Scientist: The target is a bacterial SRPBCC family protein: MSSKMLYRSVYAEKSISCDITSLWKVISLPSNLDLFHPFCKKNTVIKWSNENSIDQIEYLNGLIFQREFFEWEENKGYKLYIHQIGKPKSRVEWKIKGDSYKSIINISVSPYLFNSGNKYFNILPYHLITRPFLLSYLKSVTSGLKYYLEQGKTVTKNKYGKHIWFS

The starting nanobody is: QVQLQESGGGLVQAGGSLRLSCAASGRTFSIVGMGWFRQAPGKEREFVAAILWIGDSTNYADSVKGRFTISRDNAKNTVYLQMNSLKPEDTAVYYCAAKSLYSPFYSDQYWGQGTQVTVSS

Predicted starting complex, target first:
């Protein structure tokens, strides 16, 4: 399945009281979504080899998505595609920066839904459906990562509320 | 799975008005919005107007703003395009389109057969 132009993106950003190396260690662990992702039922590794990594996330409602990494920079972040098998891909970037005291995580998604094809026909459903639901999702995920790193505790399912797409 | 049927096309003089209708049938439960495109001879199909079920929010191509109005019947999966102050450059086959949302991560798009609108000088 070939990549298509995805013309808009959504991001969430969080400040975390931890050093950059600790943040990188967590987000680069195999099955790391089991630790902090509030909508993750199970994070299963297929292959864990930096930019060649492939894993799957099963969401609480049973949806299964595959992540296919293609860029991987230690202590800086990574890029990946995410999709249900046989369906179009969305592009995701996790970027981190910081020092020995404080770090910042930025998760950016260029979603497929209402974001490819005719820009004018997509503008309303993108801004009224895609963006708000995806933003809500990203805020919960980044909050979960912050909680895990700052409190040292696994994030409970739906900690920041249920999500219509994933719960 | 979704069928769209346009009606209301025809011949009209410049400055006149027409009202197009598009009725959706089949698996209409999943429809989240509908709209209109048009295609003049030798040109690519272009966006005209759209309406999203959420908030009845509307969007128009710049070339038709203030002249065309899209609306829907809340009780039915039918949309209307009221076309006023028609110009010869509005001459085209008008296609109804619908977007369905079956999954959070993909959507299907459906098309009608088209209805001819001809605006004479």
């Amino acid at each position: 399945m070939s990549s298509k132009m995805l013309y808009r993106s959504v991001y969430a950003e969080k400040s975390i009281s931890c050093d950059i190396t600790s943040l990188w260690k967590v987000i680069s662990l195999p099955s790391n979504l089991d630790l902090f992702h509030p909508f993750c039922k199970k994070n299963t590794v297929i292959k864990w080899s930096n930019e060649n990594s492939i894993d799957q996330i099963e969401y609480l409602n049973g949806l299964i998505f595959q992540r296919e990494f293609f860029e991987w920079e230690e202590n800086k972040g990574y890029k990946l595609y995410i999709h249900q098998i046989g369906k179009p891909k969305s592009r995701v970037e996790w970027k981190i920066k910081g020092d020995s005291y404080k770090s910042i995580i930025n998760i950016s998604v260029s979603p497929y839904l209402f974001n490819s094809g005719n820009k004018y026909f997509n503008i309303l459903p993108y801004h009224l459906i895609t963006r708000p639901f995806l933003l809500s999702y990203l805020k919960s995920v980044t909050s979960g990562l912050k909680y895990y790193l700052e409190q040292g505790k696994t994030v409970t399912k739906n900690k920041y509320g249920k999500h219509i797409w994933f719960s | 799975q979704v069928q769209l049927q346009e009606s209301g096309g025809g011949l009209v003089q410049a400055g006149g008005s027409l009202r197009l209708s598009c009725a959706a049938s089949g698996r209409t439960f999943s429809i989240v919005g509908m709209g209109w495109f048009r295609q003049a001879p030798g040109k690519e199909r272009e966006f005209v107007a759209a309406i999203l079920w959420i908030g009845d929010s509307t969007n128009y191509a710049d070339s038709v703003k203030g002249r065309f109005t899209i609306s829907r019947d809340n009780a039915k999966n039918t949309v209307y395009l009221q076309m006023n102050s028609l110009k010869p450059e509005d001459t085209a086959v008008y296609y109804c389109a619908a977007k369905s949302l079956y999954s959070p991560f993909y959507s299907d798009q459906y098309w009608g057969q088209g209805t001819q609108v001809t605006v004479s000088s």

How does it sit on the target?

Colleague: All structures and outcomes here are computed, and none rests on a binding measurement. Numbering runs sequentially along each chain. The nanobody's framework residues Phe37 and Phe47, with Ala50, Ala97, Lys99 and Gln109, surround target Phe121. CDR2 lies along the neighbouring helical residues, target Leu124, Pro125, Leu128 and Ile129. CDR3 reaches across target Phe114 to Phe65, Trp165, Lys87 and Pro88.

Scientist: What does Y106V do in CDR3?

Colleague: Predicted affinity falls sharply. Tyr106 rests against target Lys87 and Pro88, whereas valine only grazes Lys87, and binder Ser103 loses its hydrogen bond to target Gln84. The short branched side chain seems a poor substitute for the ring.

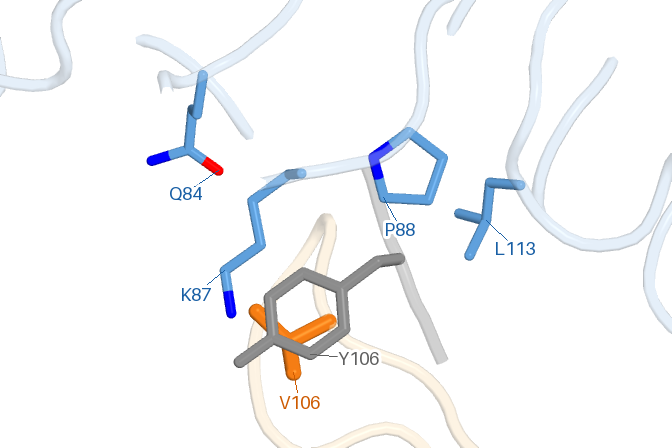
Y106V, with the old side chain gray, the new one orange, and target Gln84, Lys87 and Pro88 blue. Dashes in these pictures mark polar contacts in a single prediction; the description keeps to bonds found in a majority of the models.

Scientist: And Y106F?

Colleague: Computed binding goes down, though less steeply. The ring still meets target Lys87 and Pro88, so the contacts don't explain the loss. The missing hydroxyl may matter in these partly polar surroundings.

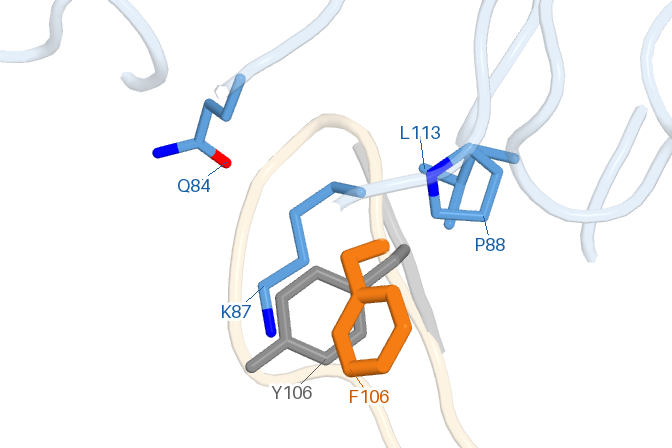
Y106F beside target Gln84, Lys87 and Pro88.

Scientist: What about Q109V, further along CDR3?

Colleague: It scores level with the start. Valine touches target Phe121 as glutamine does. Binder Phe105 gains target Leu63, while binder Ser103 loses its hydrogen bond, which thus looks dispensable. The change is not kept.

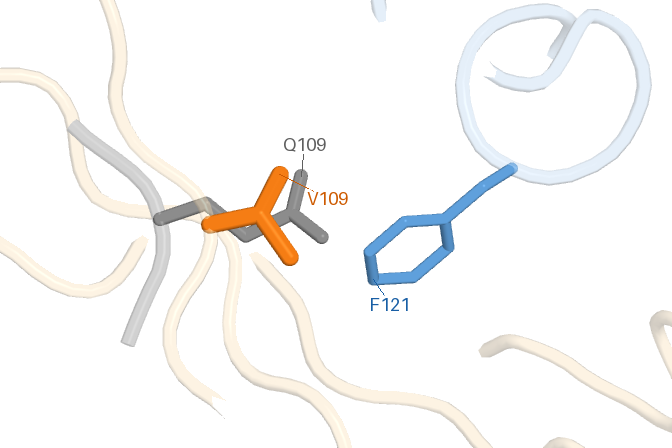
Q109V beside target Phe121.

Scientist: How does L52W fare in CDR2?

Colleague: Predicted affinity holds about steady. Tryptophan keeps target Leu124 and Pro125 and trades Leu128 for Phe114 and Phe121, while binder Ser57 and Lys99 lose contacts. The bigger ring appears merely to redistribute the packing, and leucine stays.

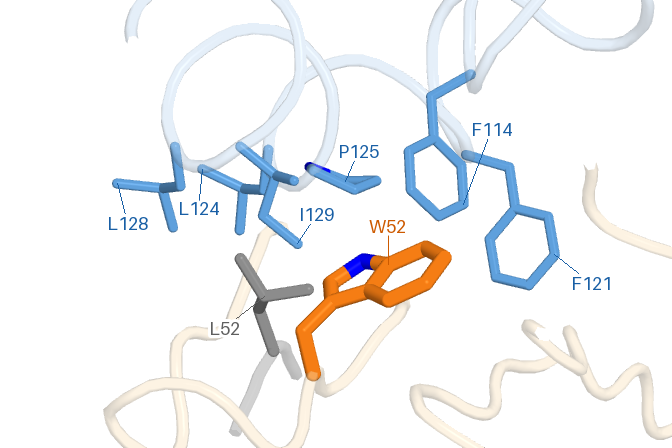
L52W among target Phe114, Phe121, Leu124, Pro125 and Leu128.

Scientist: Suppose G35Q in CDR1 comes with T58V in CDR2.

Colleague: The pair is predicted to destabilize the complex severely. Originally Gly35 just brushes target Phe121, and Thr58 target Leu124. The variant cannot be placed reliably. Glutamine might crowd Phe121, but neither change is tested alone.

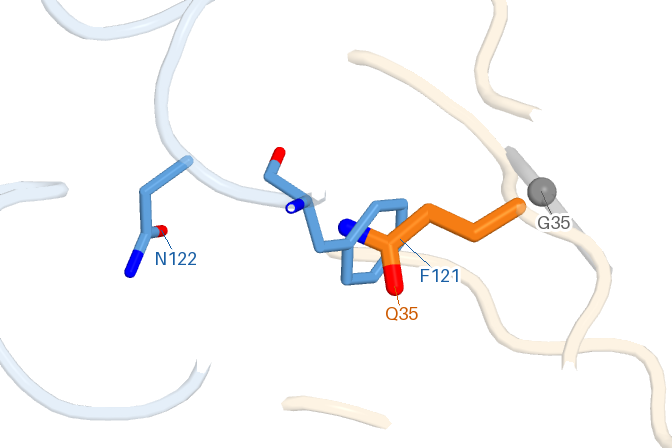
G35Q near target Phe121 and Asn122, with the variant laid onto the earlier pose.

Scientist: And N59F in CDR2 together with Y106F?

Colleague: The modelled interaction gets much weaker, with no dependable binding position. In the working design, Asn59 hydrogen-bonds to the backbone of target Tyr120 and touches Leu124. Y106F is already unfavorable alone, and replacing that amide probably adds to the cost.

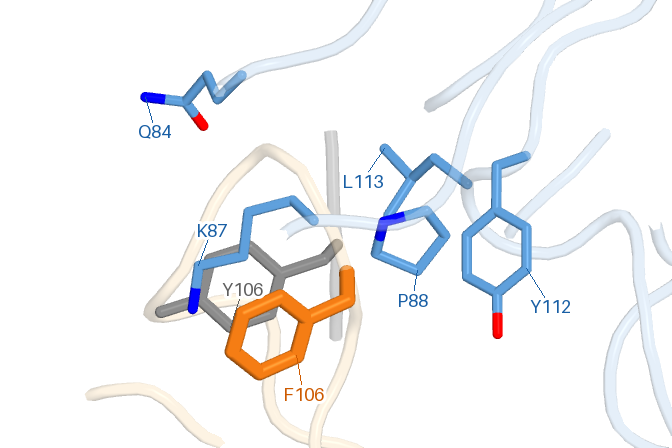
Y106F near target Lys87, Pro88 and Tyr112, with the variant laid onto the earlier pose.

Scientist: What does N59D do by itself?

Colleague: Computed binding goes far down, and again the placement is uncertain. Aspartate is close to asparagine in shape, but is charged and its side chain cannot donate a hydrogen bond. Either could be costly beside the target's Tyr120 backbone and nonpolar Leu124.

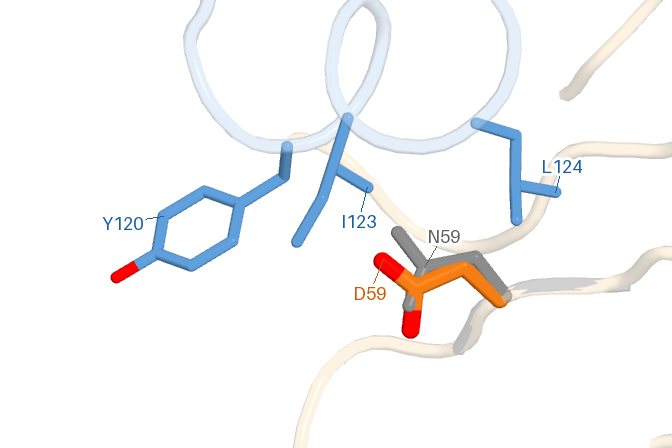
N59D near target Tyr120, Ile123 and Leu124, with the variant laid onto the earlier pose.

Scientist: What comes of Y106E?

Colleague: Predicted affinity is essentially unchanged. Glutamate replaces the ring's contacts with a salt bridge to target Lys87, and binder Ser103 loses its hydrogen bond. Charge pairing plausibly compensates in a way valine cannot. Tyrosine remains.

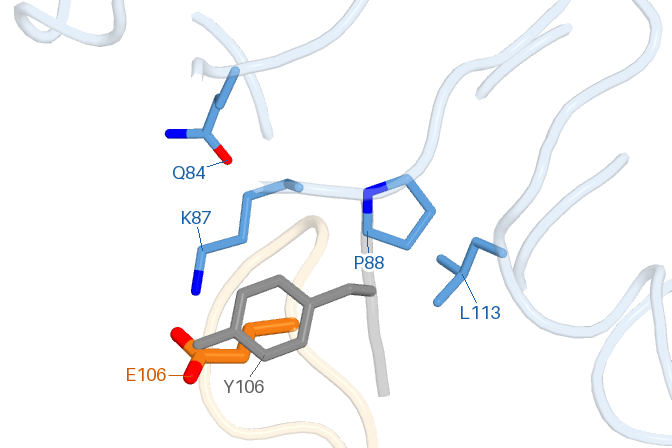
Y106E beside target Gln84, Lys87 and Pro88.

Scientist: And K99D in CDR3?

Colleague: That scores below the working design. Lys99 stretches past target Phe114, Phe121 and Pro125 and hydrogen-bonds to Asn122. Aspartate keeps only the phenylalanines, suggesting that reach matters, although the charge is reversed too.

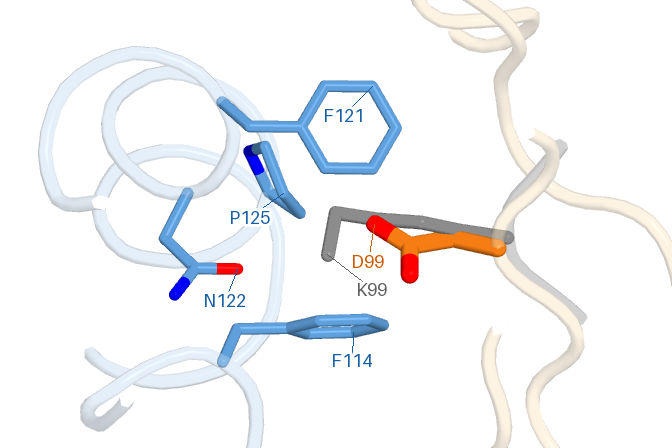
K99D among target Phe114, Phe121, Asn122 and Pro125.

Scientist: What if a step combines F105L and Y106A in CDR3?

Colleague: Computed binding hardly moves. Leu105 retains target Phe65 and Phe166 and adds Leu113 and Trp165, while Ala106 makes no lasting contact. A gain may be offsetting a loss, but the effects cannot be separated. The start is still the working design.

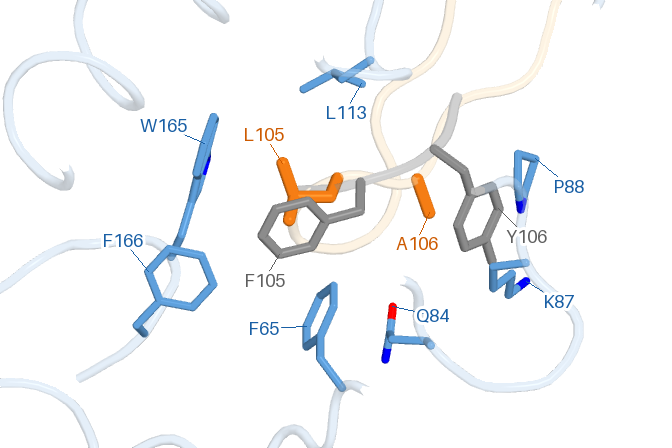
F105L and Y106A near target Phe65, Lys87, Leu113, Trp165 and Phe166.

Scientist: What about G33Q in CDR1?

Colleague: Predicted affinity rises, and this becomes the working design. Where glycine has no consistent contact, glutamine lies against target Phe121 and Pro125 and hydrogen-bonds to the Phe121 backbone. Filling that space apparently outweighs losses elsewhere, such as binder Ile54 leaving target Ile129.

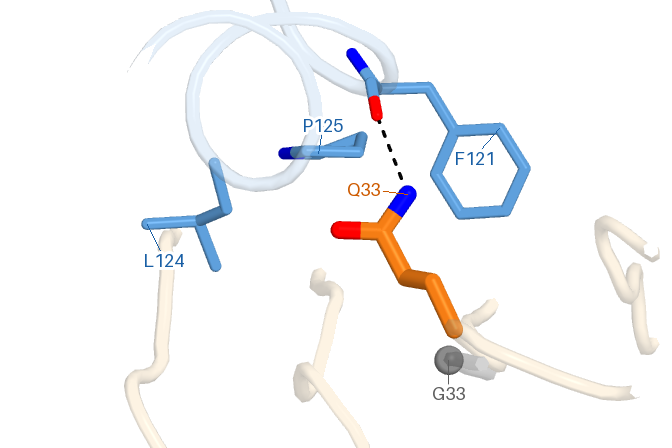
G33Q beside target Phe121, Leu124 and Pro125.

Scientist: How does N59W do on that background?

Colleague: The modelled interaction is about as strong as before, so asparagine stays. Trp59 preserves the hydrogen bond to the target's Tyr120 backbone and spreads over Phe121, Ile123, Leu124 and Pro125, but binder Lys99 loses its bond to target Asn122. Tryptophan has a side-chain donor, unlike phenylalanine or aspartate, which may explain the tolerance.

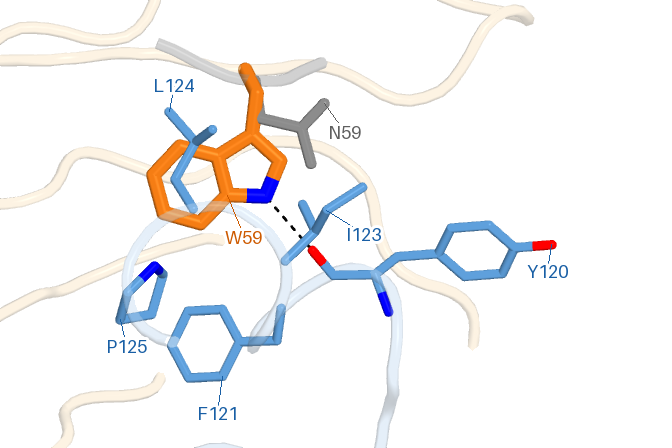
N59W beside target Tyr120, Phe121, Ile123, Leu124 and Pro125.

Scientist: And Q33V with Q109D?

Colleague: Together they are predicted to stabilize the complex, and both carry forward. Val33 covers target Phe121 and Pro125 without the hydrogen bond, so nonpolar filling seems sufficient. Asp109 lets go of Phe121. Elsewhere, binder Val32 gains target Ile129, and binder Tyr106 switches a hydrogen bond from target Lys87 to the Gln84 backbone. Neither change can take sole credit.

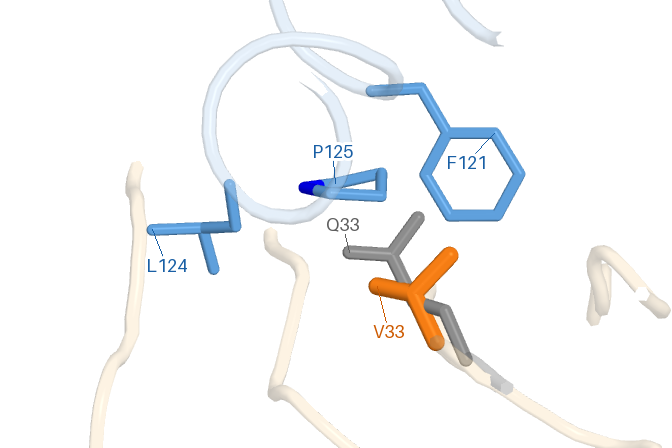
Q33V beside target Phe121, Leu124 and Pro125.

Scientist: What follows from I51P in CDR2 plus F105S?

Colleague: Computed binding goes down. Ile51 only skims target Leu124, and proline makes no stable contact. Ser105 keeps target Phe65 and hydrogen-bonds to Gln84, but gives up Trp165 and Phe166. Lost hydrophobic contact, backbone strain from proline, or both could be responsible.

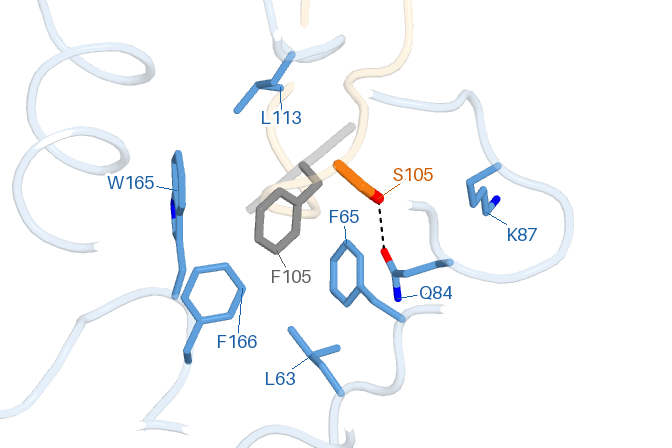
F105S among target Phe65, Gln84, Trp165 and Phe166.

Scientist: What does V32W do in CDR1?

Colleague: It scores far below the working design. Valine touches target Phe114 and Ile129, while tryptophan keeps only Ile129. Binder Leu52 also loses target Pro125, and binder Tyr106 its bond to the target's Pro88 backbone, so the bulk may unsettle neighbouring loops.

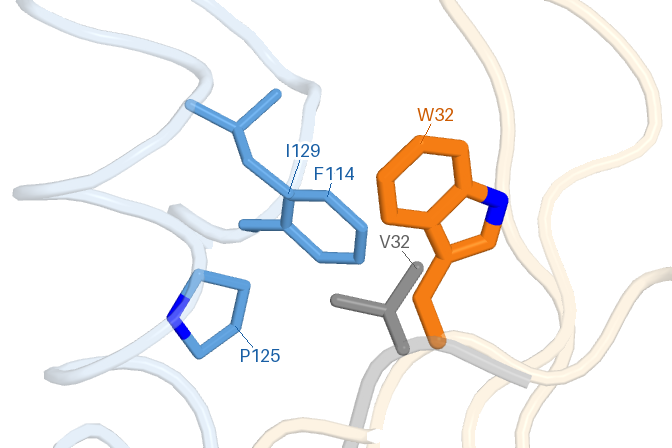
V32W near target Phe114, Pro125 and Ile129.

Scientist: And L52Y in CDR2 with S107Y in CDR3?

Colleague: Predicted affinity falls a long way. Tyr52 gains a hydrogen bond to the target's Tyr120 backbone but loses Leu128. Tyr107 adds target Tyr112 and Leu113 to serine's contact with Phe114. Meanwhile binder Ser57 and Asn59 come off target Leu124, and binder Val32 off target Ile129. Either ring could be displacing established packing.

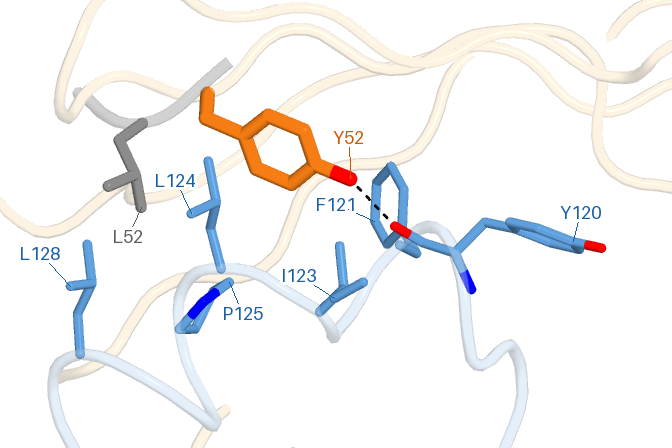
L52Y beside target Tyr120, Leu124, Pro125 and Leu128.

Scientist: What about F105I?

Colleague: The modelled interaction gets stronger, and the change is kept. Isoleucine holds target Phe65 and Trp165 while releasing Phe166. The backbone of binder Pro104 now hydrogen-bonds to Trp165, and binder Tyr102 reaches target Lys87. A smaller hydrophobic side chain may let the loop settle better.

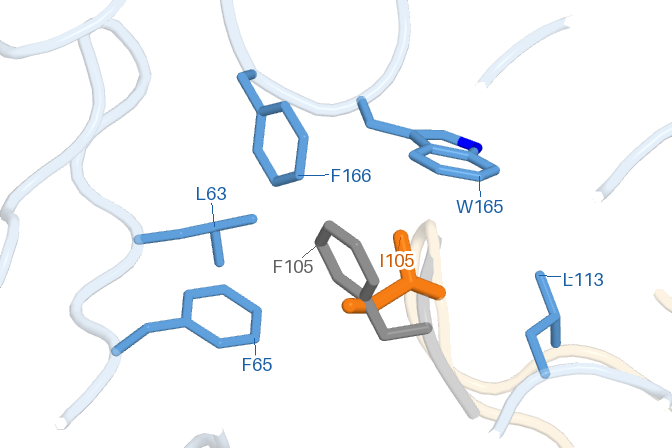
F105I among target Phe65, Trp165 and Phe166.

Scientist: Which design comes out best overall?

Colleague: The one carrying G33V, F105I and Q109D. Its predicted affinity is far above the start's, and its interface is modelled with confidence. Its sequence is: QVQLQESGGGLVQAGGSLRLSCAASGRTFSIVVMGWFRQAPGKEREFVAAILWIGDSTNYADSVKGRFTISRDNAKNTVYLQMNSLKPEDTAVYYCAAKSLYSPIYSDDYWGQGTQVTVSS

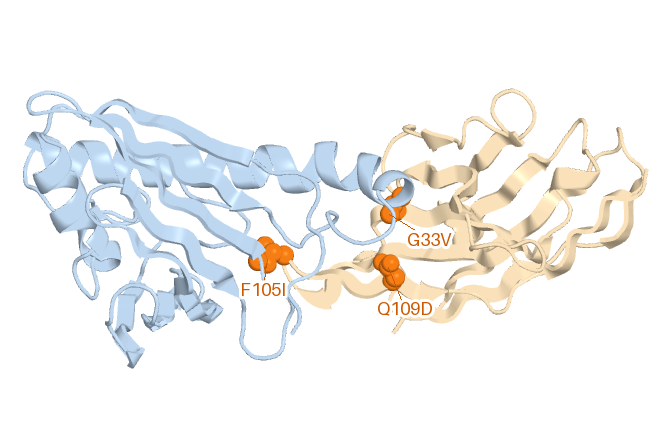
The final complex, with the target pale blue, the binder pale orange, and side chains differing from the start as orange spheres.

Scientist: So what does this target want from a binder?

Colleague: The predictions favor enclosing target Phe121 with binder Phe37, Phe47, Ala50 and Ala97, plus valine or glutamine in place of glycine at 33. Moderately sized hydrophobic residues, binder Val32 and Leu52, suit the adjoining helical surface. Position 59 appears to need a hydrogen-bond donor for the target's Tyr120 backbone, and the long Lys99 reaches target Asn122. Further along CDR3, they favor a compact hydrophobic residue at 105 against target Phe65 and Trp165, and tyrosine at 106 beside target Lys87 and Pro88, with glutamate tolerated.

In the binder, they disfavor aspartate at 59 or 99, valine or phenylalanine at 106, and tryptophan at 32. G35Q with T58V, I51P with F105S, and L52Y with S107Y are disfavored as pairs. Added contacts seem to help only when the main packing around them survives.